A minibinder against a DUF2383 domain-containing protein from Thiocapsa sp.

The binder covered a largely helical surface of this Thiocapsa DUF2383 domain-containing protein, where a strip of nonpolar side chains ran between polar and charged ones. The starting design was a three-helix minibinder of 91 residues.

Target sequence: MTDPADATEALVTLQTRLIDAGEGYAEGAKRAKRADDPTMTRILQELRALHTTHAATLSATLMARGVEPDADGSFLQHIHKAVISVRSALGALGESAMPGVRDGEERFLSLYDDTLNLASSDAEVVALLETQRREVSEAIDLMRAIEAAVG

Starting binder sequence: SEVDELFEEAEEEIRKAIAEVKDPRLRRLTEKLLEATQNLADLASRRMAGGGVSSEEIHEAASRVFDLAEEIVRLHAEVEAEEAAEEEANQ

In silico complex, binder last:
């Protein structure tokens, strides 16, 4: 049963997650650069740009529907930054960090699917979410290709 | 070392998160995240010092960190939904 309030809540949650991830990836990219890991630096910078763009588009969509976007996600920002630092530490220890970043993005696909299920009656939102989901899926495919090439 | 610095940075961010959280359930999970991260950091430190810490032990401890982080994100969404419902009920 799809309640419009449930769909709105899911969109706000997704927007908050995208903002927090973008800021976490920005900090993670700085840390990967200090660790002299240019492949991870580039991937995290690309993911930051992707999530920031996705969050901005979703914010505009929410504002057009009279919903005020949540810009405050400092708690989740701390959690995401911590996770990125742990993944970077594993990379520095000689364990690949790319599968963990890819797994995190795969969880975004699940979040998009959950949000699509709740917002399925709003065609403009569905089209937006499907486009964003596809772009995340393409980033995952790139990370898989990089992982396979490294061996 | 760089590994030690990265774990120290992770722990610092988790402590900031603990300082900001008001919900007791979310605080408790976030405290568990700190403990799991410290355990992983200890394993990494022992491995760098030549201890017999396997990659399997490292990955298992890392998986616990990532699983807890995911639980925290899910609970955070539930806490926010509960707060929104309470605001509506009080109007």
């Amino acid at each position: 049963m799809t309640d419009p309030a449930d769909a709105t809540e899911a969109l706000v949650t997704l927007q908050t997650r995208l903002i927090d991830a973008g800021e976490g990836y920005a900090e993670g990219a700085k840390r990967a650069k200090r660790a002299d890991d240019p492949t991870m630096t580039r991937i995290l910078q690309e993911l930051r740009a992707l999530h920031t763009t996705h969050a901005a588009t979703l914010s505009a969509t929410l504002m057009a529907r009279g919903v005020e976007p949540d810009a405050d996600g400092s708690f989740l920002q701390h959690i995401h930054k911590a996770v990125i630092s742990v993944r970077s530490a594993l990379g520095a220890l000689g364990e690949s960090a790319m599968p963990g970043v890819r797994d995190g993005e795969e969880r975004f696909l699940s979040l998009y699917d959950d949000t699509l299920n709740l917002a399925s009656s709003d065609a403009e939102v569905v089209a937006l979410l499907e486009t964003q989901r596809r772009e995340v899926s393409e980033a995952i495919d790139l990370m898989r290709a990089i992982e396979a090439a490294v061996g | 070392s760089e590994v030690d610095e990265l774990f120290e940075e992770a722990e610092e961010e988790i402590r900031k998160a603990i300082a900001e959280v008001k919900d007791p359930r979310l605080r408790r999970l976030t405290e568990k995240l700190l403990e799991a991260t410290q355990n992983l950091a200890d394993l990494a430190s022992r491995r760098m010092a030549g201890g017999g810490v396997s990659s399997e032990e490292i990955h298992e401890a890392a998986s616990r960190v990532f699983d807890l982080a995911e639980e925290i994100v899910r609970l955070h969404a539930e806490v926010e939904a509960e707060e929104a419902a309470e605001e509506e009920a009080n109007q």

All structures and binding outcomes here came from computation, and none was measured. A script chose the edits, always in the binder. Each candidate was built from the best design so far, the incumbent, and compared with it.

The first candidate carried E2W, F7M and L40V. On helix 1, Glu2 had grazed target Arg34 and Ala92, and Phe7 had rested on target Val86 and Ala89; Leu40, on helix 2, had met target Leu90. Predicted binding was about unchanged, and the starting design stayed. Trp2 lay against target Arg31, Arg34 and Ala35, Met7 kept the phenylalanine's partners, and Val40 no longer reached Leu90. Gains and losses may have cancelled.

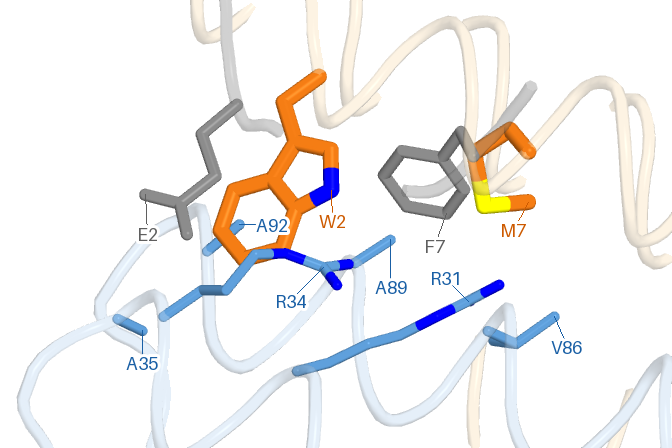
E2W and F7M beside target Arg31, Arg34, Ala35, Val86 and Ala89, with old side chains gray, new ones orange and target residues blue. Dashes in these pictures mark polar contacts in a single prediction; a bond that most other predictions lack is treated as absent in the text.

V3D, E9R and E20V all fell on helix 1. Val3 had touched target Ala92 and Leu93, Glu9 had brushed target Ser85, and Glu20 had hydrogen-bonded to target Ser74 and His78. By the model, binding was about as likely as before, so nothing was kept. Asp3 retained Leu93, Arg9 stayed peripheral, and Val20 leaned on target Phe75, a nonpolar contact that perhaps offset the lost hydrogen bonds.

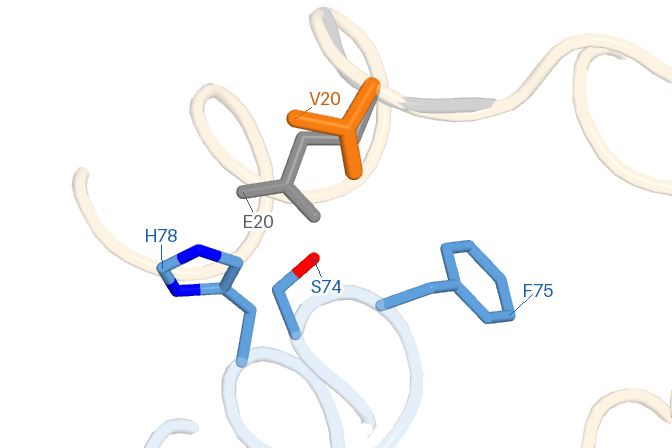
E20V near target Ser74, Phe75 and His78, with the old binder laid onto the new pose.

Next came E2N and, on helix 3, F66T and V73W. Glu2 had been marginal, Phe66 had covered target Val83, Val86, Arg87 and Leu90, and Val73 had met target Arg17. The incumbent remained, with little difference in predicted binding. Asn2 stayed marginal and Thr66 lost contact, while Trp73 spread across target Arg17, Leu76, Ile79 and His80. One aromatic ring may have compensated for the other.

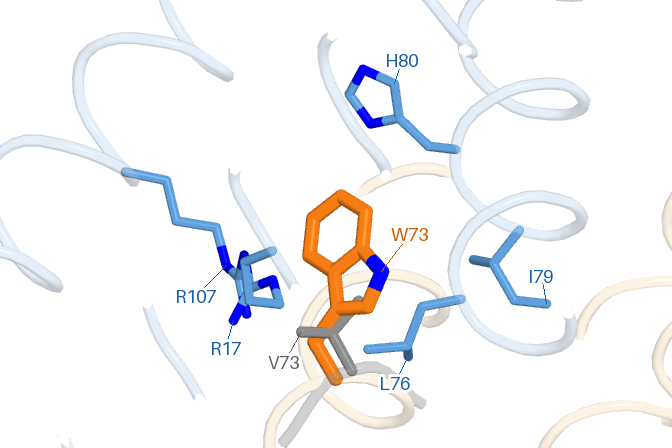
V73W among target Arg17, Leu76, Ile79 and His80.

A69D, R74K and E80K altered charges along helix 3. Ala69 had skimmed target Ile79 and Val83, Arg74 had lacked a lasting partner, and Glu80 had sat near the like-charged target Asp70. The combination was predicted to boost binding and became the incumbent. Asp69 formed a salt bridge with target Arg17, Lys74 with target Asp114, and Lys80 with Asp70. Better charge matching was the likely reason, though no edit could be credited alone.

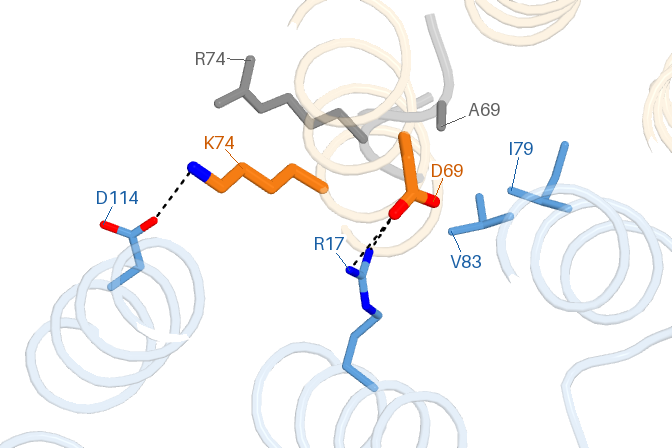
A69D and R74K with target Arg17, Ile79, Val83 and Asp114.

V3S and S63G each shrank a side chain. Val3 had lain against target Ala92 and Leu93, while Ser63, on helix 3, had scarcely reached target Arg107. Predicted binding held level, and neither edit was retained. Ser3 made only glancing contacts and Gly63 remained marginal, suggesting that neither position bore much of the interface.

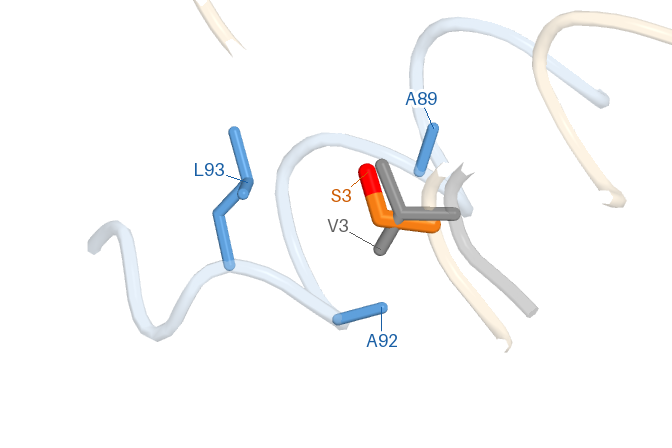
V3S beside target Ala89, Ala92 and Leu93.

Another candidate combined E2A, E9D and K16A. In this incumbent, Glu2 had formed a salt bridge with target Arg31, Glu9 had grazed target Ser85, and Lys16 had rested on target His78. The result was less likely to bind, by the model, and was dropped. Ala2 lost contact, but Asp9 took over the pairing with Arg31, and Ala16 still met His78. Losing the long lysine side chain may have mattered, although the contacts gave no clear explanation.

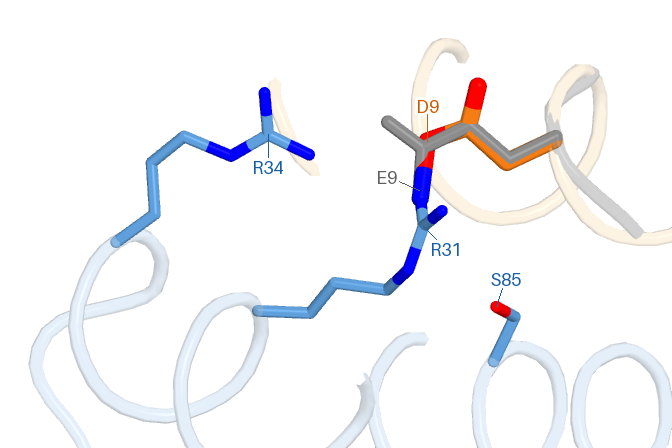
E9D near target Arg31, Arg34 and Ser85, with the old binder laid onto the new pose.

H59K and A77P both lay on helix 3, where His59 had no regular partner and Ala77 had touched target Glu9. The pair was predicted to boost binding and was carried forward. Lys59 just reached target Glu95, and Pro77 fitted against target Glu9, Ala10 and Thr13. Elsewhere, binder Glu70 gained a hydrogen bond to target Ser110, and binder Val73 met target Leu111. Proline usually strains a helix, but here its ring may have improved the fit.

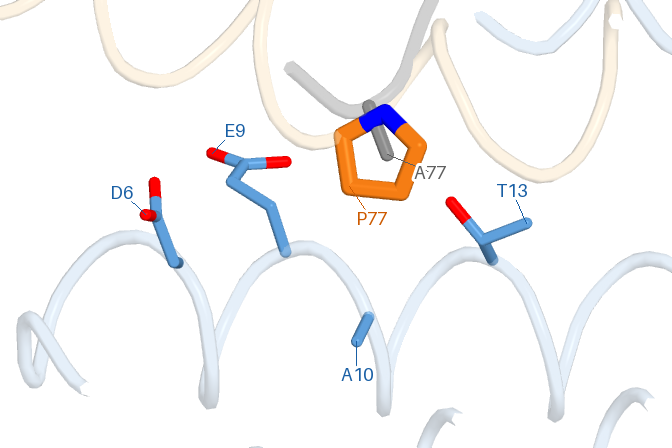
A77P with target Asp6, Glu9, Ala10 and Thr13.

D4E and E12S, on helix 1, were tried with E88A, near the end of helix 3. None of the original residues had consistently touched the target. Together the edits were predicted to diminish binding, and the incumbent stood. The replacements made no lasting contacts either, so the interface did not explain the decline.

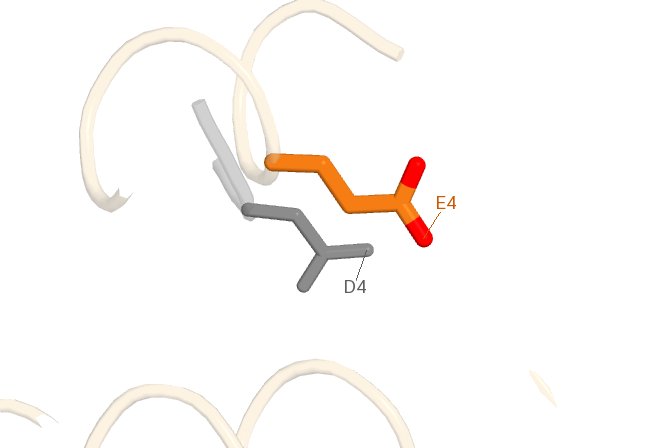
D4E, with no target residue close enough to be drawn.

F7L, A62G and E70M followed. Phe7 had touched target Val86 and Ala89; on helix 3, Ala62 had brushed target Leu90, and Glu70 had bonded with target Arg107 and Ser110. The model rated this candidate about as likely to bind, and it was not adopted. Leu7 kept both partners, Gly62 stayed marginal, and Met70 lay along target Arg107 and Leu111. Nonpolar contact seemed able to stand in for the glutamate's polar bonds.

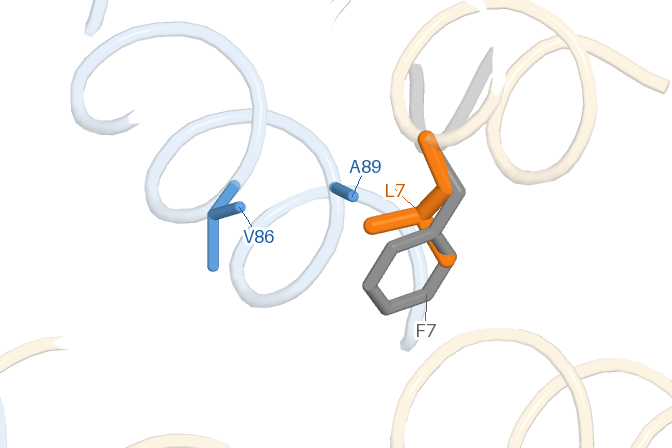
F7L against target Val86 and Ala89.

V65Y, P77Q and K80R enlarged three helix 3 residues. Val65 had met target Val86, Pro77 had contacted target Glu9, Ala10 and Thr13, and Lys80 had paired with target Asp70. Binding became less likely, by the model, and the edits were discarded. Tyr65 hydrogen-bonded to the backbone of target Ala82 and Val83, and Arg80 paired with both Glu9 and Asp70, but Gln77 kept only Ala10. Binder Leu40, Phe66 and Val73 also lost contacts, so the added bulk may have disturbed the fit.

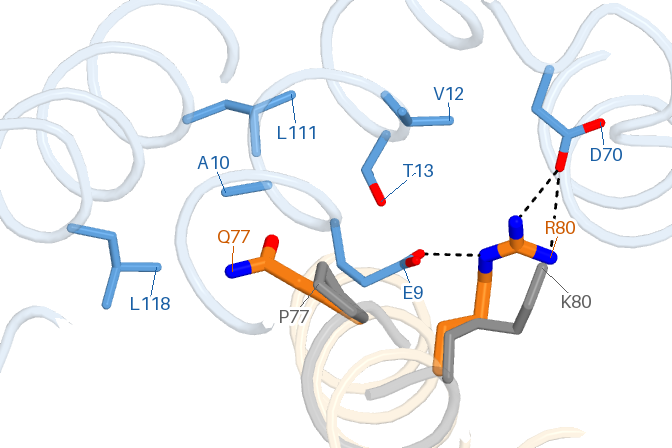
P77Q and K80R near target Glu9, Ala10, Thr13 and Asp70.

K16L and E20F put nonpolar residues late in helix 1. Lys16 had lain against target His78, and Glu20 had hydrogen-bonded to target Ser74 and His78. This pair was predicted to diminish binding and was set aside. Leu16 still touched His78, but Phe20 found no partner, and binder Glu2 lost its salt bridge to target Arg31. Unlike valine earlier, phenylalanine offered nothing for the lost hydrogen bonds, though replacing Lys16 could also have contributed.

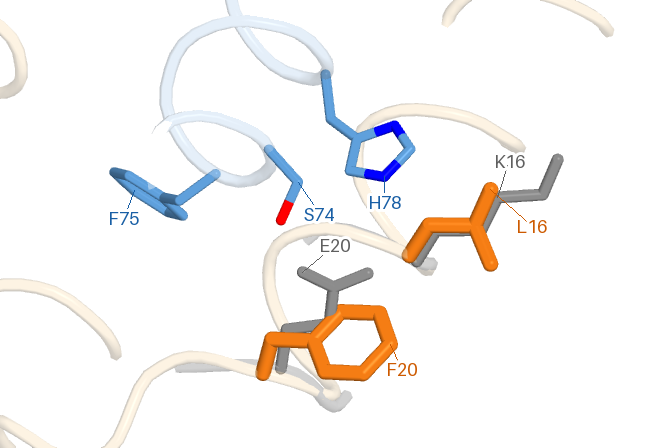
E20F and K16L beside target Ser74, Phe75 and His78.

E13I was combined with D69L and K80R. Glu13, on helix 1, had hydrogen-bonded to target His78 while touching target Lys81 and Ala82; Asp69 and Lys80 had paired with target Arg17 and Asp70, respectively. The candidate was far less likely to bind, by the model, and was rejected. Ile13 and Leu69 kept nonpolar contacts, and Arg80 touched target Asp72 without a salt bridge. Losing polar bonds at all three positions probably accounted for the drop.

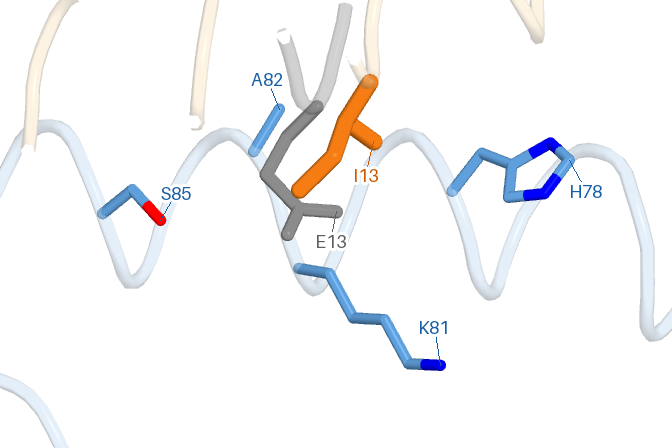
E13I with target His78, Lys81, Ala82 and Ser85.

I14A, V65W and F66Q changed residues facing the nonpolar strip. Ile14 had met target Ala82, Val65 had met target Val86, and Phe66 had spanned target Val83, Val86, Arg87, Leu90 and Arg107. They were predicted to diminish binding sharply, leaving the incumbent in place. Ala14 hardly reached Ala82, Gln66 kept only Arg107, and Trp65 touched Val83 and Val86 while binder Phe7 lost Val86. Disrupted central packing was the likely cause, but since an earlier candidate had tolerated F66T alongside V73W, losing Phe66 could not take all the blame.

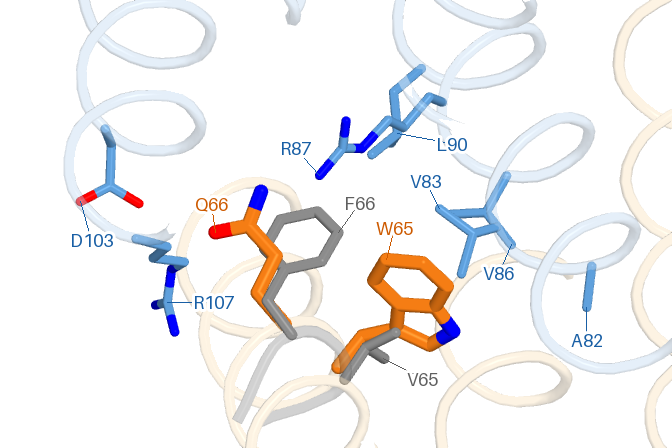
F66Q and V65W among target Val83, Val86, Arg87, Leu90 and Arg107.

E2I came with R46K and M48Q on helix 2. Glu2 had paired with target Arg31 and touched target Ala92, Arg46 had no persistent contact, and Met48 had rested on target Leu93. Predicted binding scarcely moved, and the incumbent continued. Ile2 only skimmed Ala92, Lys46 stayed clear, and Gln48 kept Leu93. The salt bridge from Glu2 therefore appeared dispensable.

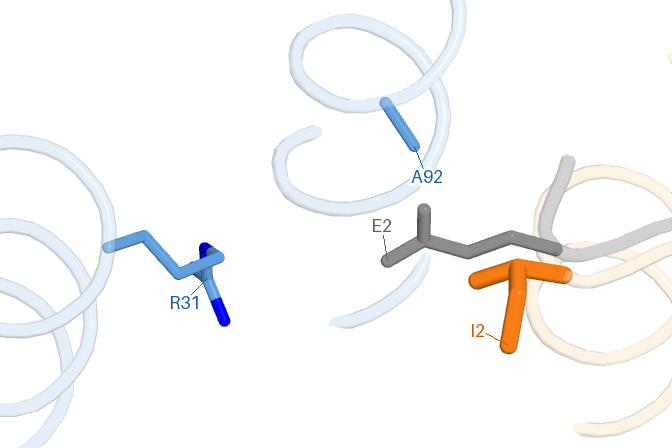
E2I near target Arg31 and Ala92.

L40A was tried with E88A and A89L. Leu40 had contacted target Leu90, whereas Glu88 and Ala89, at the binder's tail, had no stable partners. By the model, this candidate was more likely to bind, and it became the incumbent. None of the new residues held a target contact, and binder Ile58 lost target Glu95. The contacts did not account for the gain, and E88A had also appeared in a candidate that fared worse.

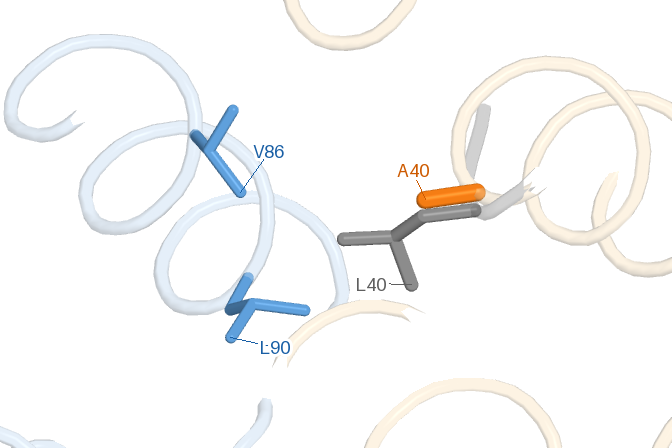
L40A with target Val86 and Leu90.

S54T, in a loop, accompanied V73T and E78Y on helix 3. Val73 had touched target Arg17 and Leu111, while Ser54 and Glu78 had made no lasting contact. The set was predicted to boost binding and was kept. Thr54 stayed clear, Thr73 hydrogen-bonded to target His80 while retaining Leu111, and Tyr78 reached target Asp6 and Leu118. Binder Lys74 also gained target Ser110 and Leu111. The new hydroxyl and the wider aromatic contact plausibly both helped.

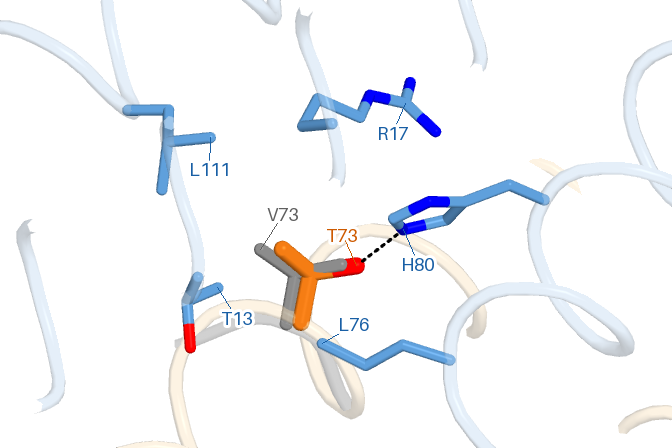
V73T among target Thr13, Arg17, Leu76, His80 and Leu111.

T30V, on helix 2, was joined by Y78E and K80E. Thr30 had grazed target Phe75 and Ile79, Tyr78 had lain against target Asp6 and Leu118, and Lys80 had touched target Glu9 and paired with target Asp72. These edits were predicted to diminish binding and were not kept. Val30 settled against Phe75 and Ile79, but Glu78 lost contact and Glu80 sat near the like-charged Glu9. Repulsion and the missing ring probably outweighed the added packing.

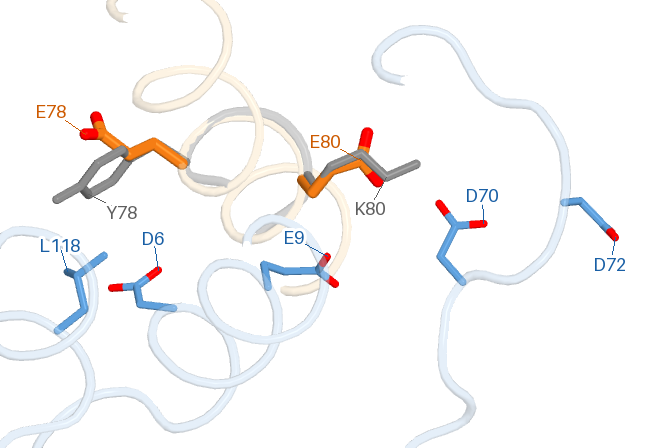
K80E and Y78E near target Asp6, Glu9, Asp70, Asp72 and Leu118.

The best design overall carried L40A, S54T, H59K, A69D, V73T, R74K, A77P, E78Y, E80K, E88A and A89L. It had a confidently modelled interface and was far more likely to bind than the starting design, by the model.

Final binder sequence: SEVDELFEEAEEEIRKAIAEVKDPRLRRLTEKLLEATQNAADLASRRMAGGGVTSEEIKEAASRVFDLDEEITKLHPYVKAEEAAEEALNQ

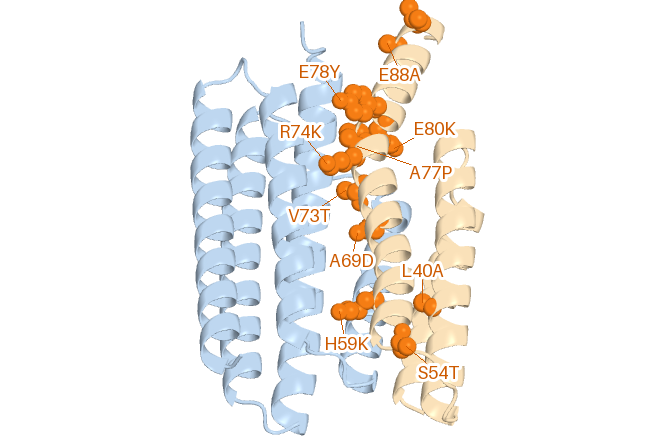
The whole final complex, with the target pale blue, the binder pale orange and side chains differing from the start as orange spheres.

The predictions favored nonpolar cover for the target strip from Phe75 to Leu93, supplied centrally by binder Phe7, Ile14, Ala17, Val65, Phe66 and Ile72. Methionine or leucine seemed acceptable at position 7, whereas both candidates with an aromatic at 65 fared worse. Around target His78, they favored keeping binder Glu13, Lys16 and Glu20, although valine was tolerated at 20.

Along helix 3, the predictions favored an acid at 69 for target Arg17, a small hydroxyl-bearing residue at 73 for target His80, and lysines at 74 and 80 for target Asp114 and Asp70 or Asp72. Proline suited 77, against target Glu9, Ala10 and Thr13, and tyrosine suited 78, against target Asp6 and Leu118. Because edits came in groups, each preference remained an inference. The changes to avoid appeared to be an acid or arginine at 80, extra bulk at 65, and nonpolar replacements for Glu13 and Asp69 together.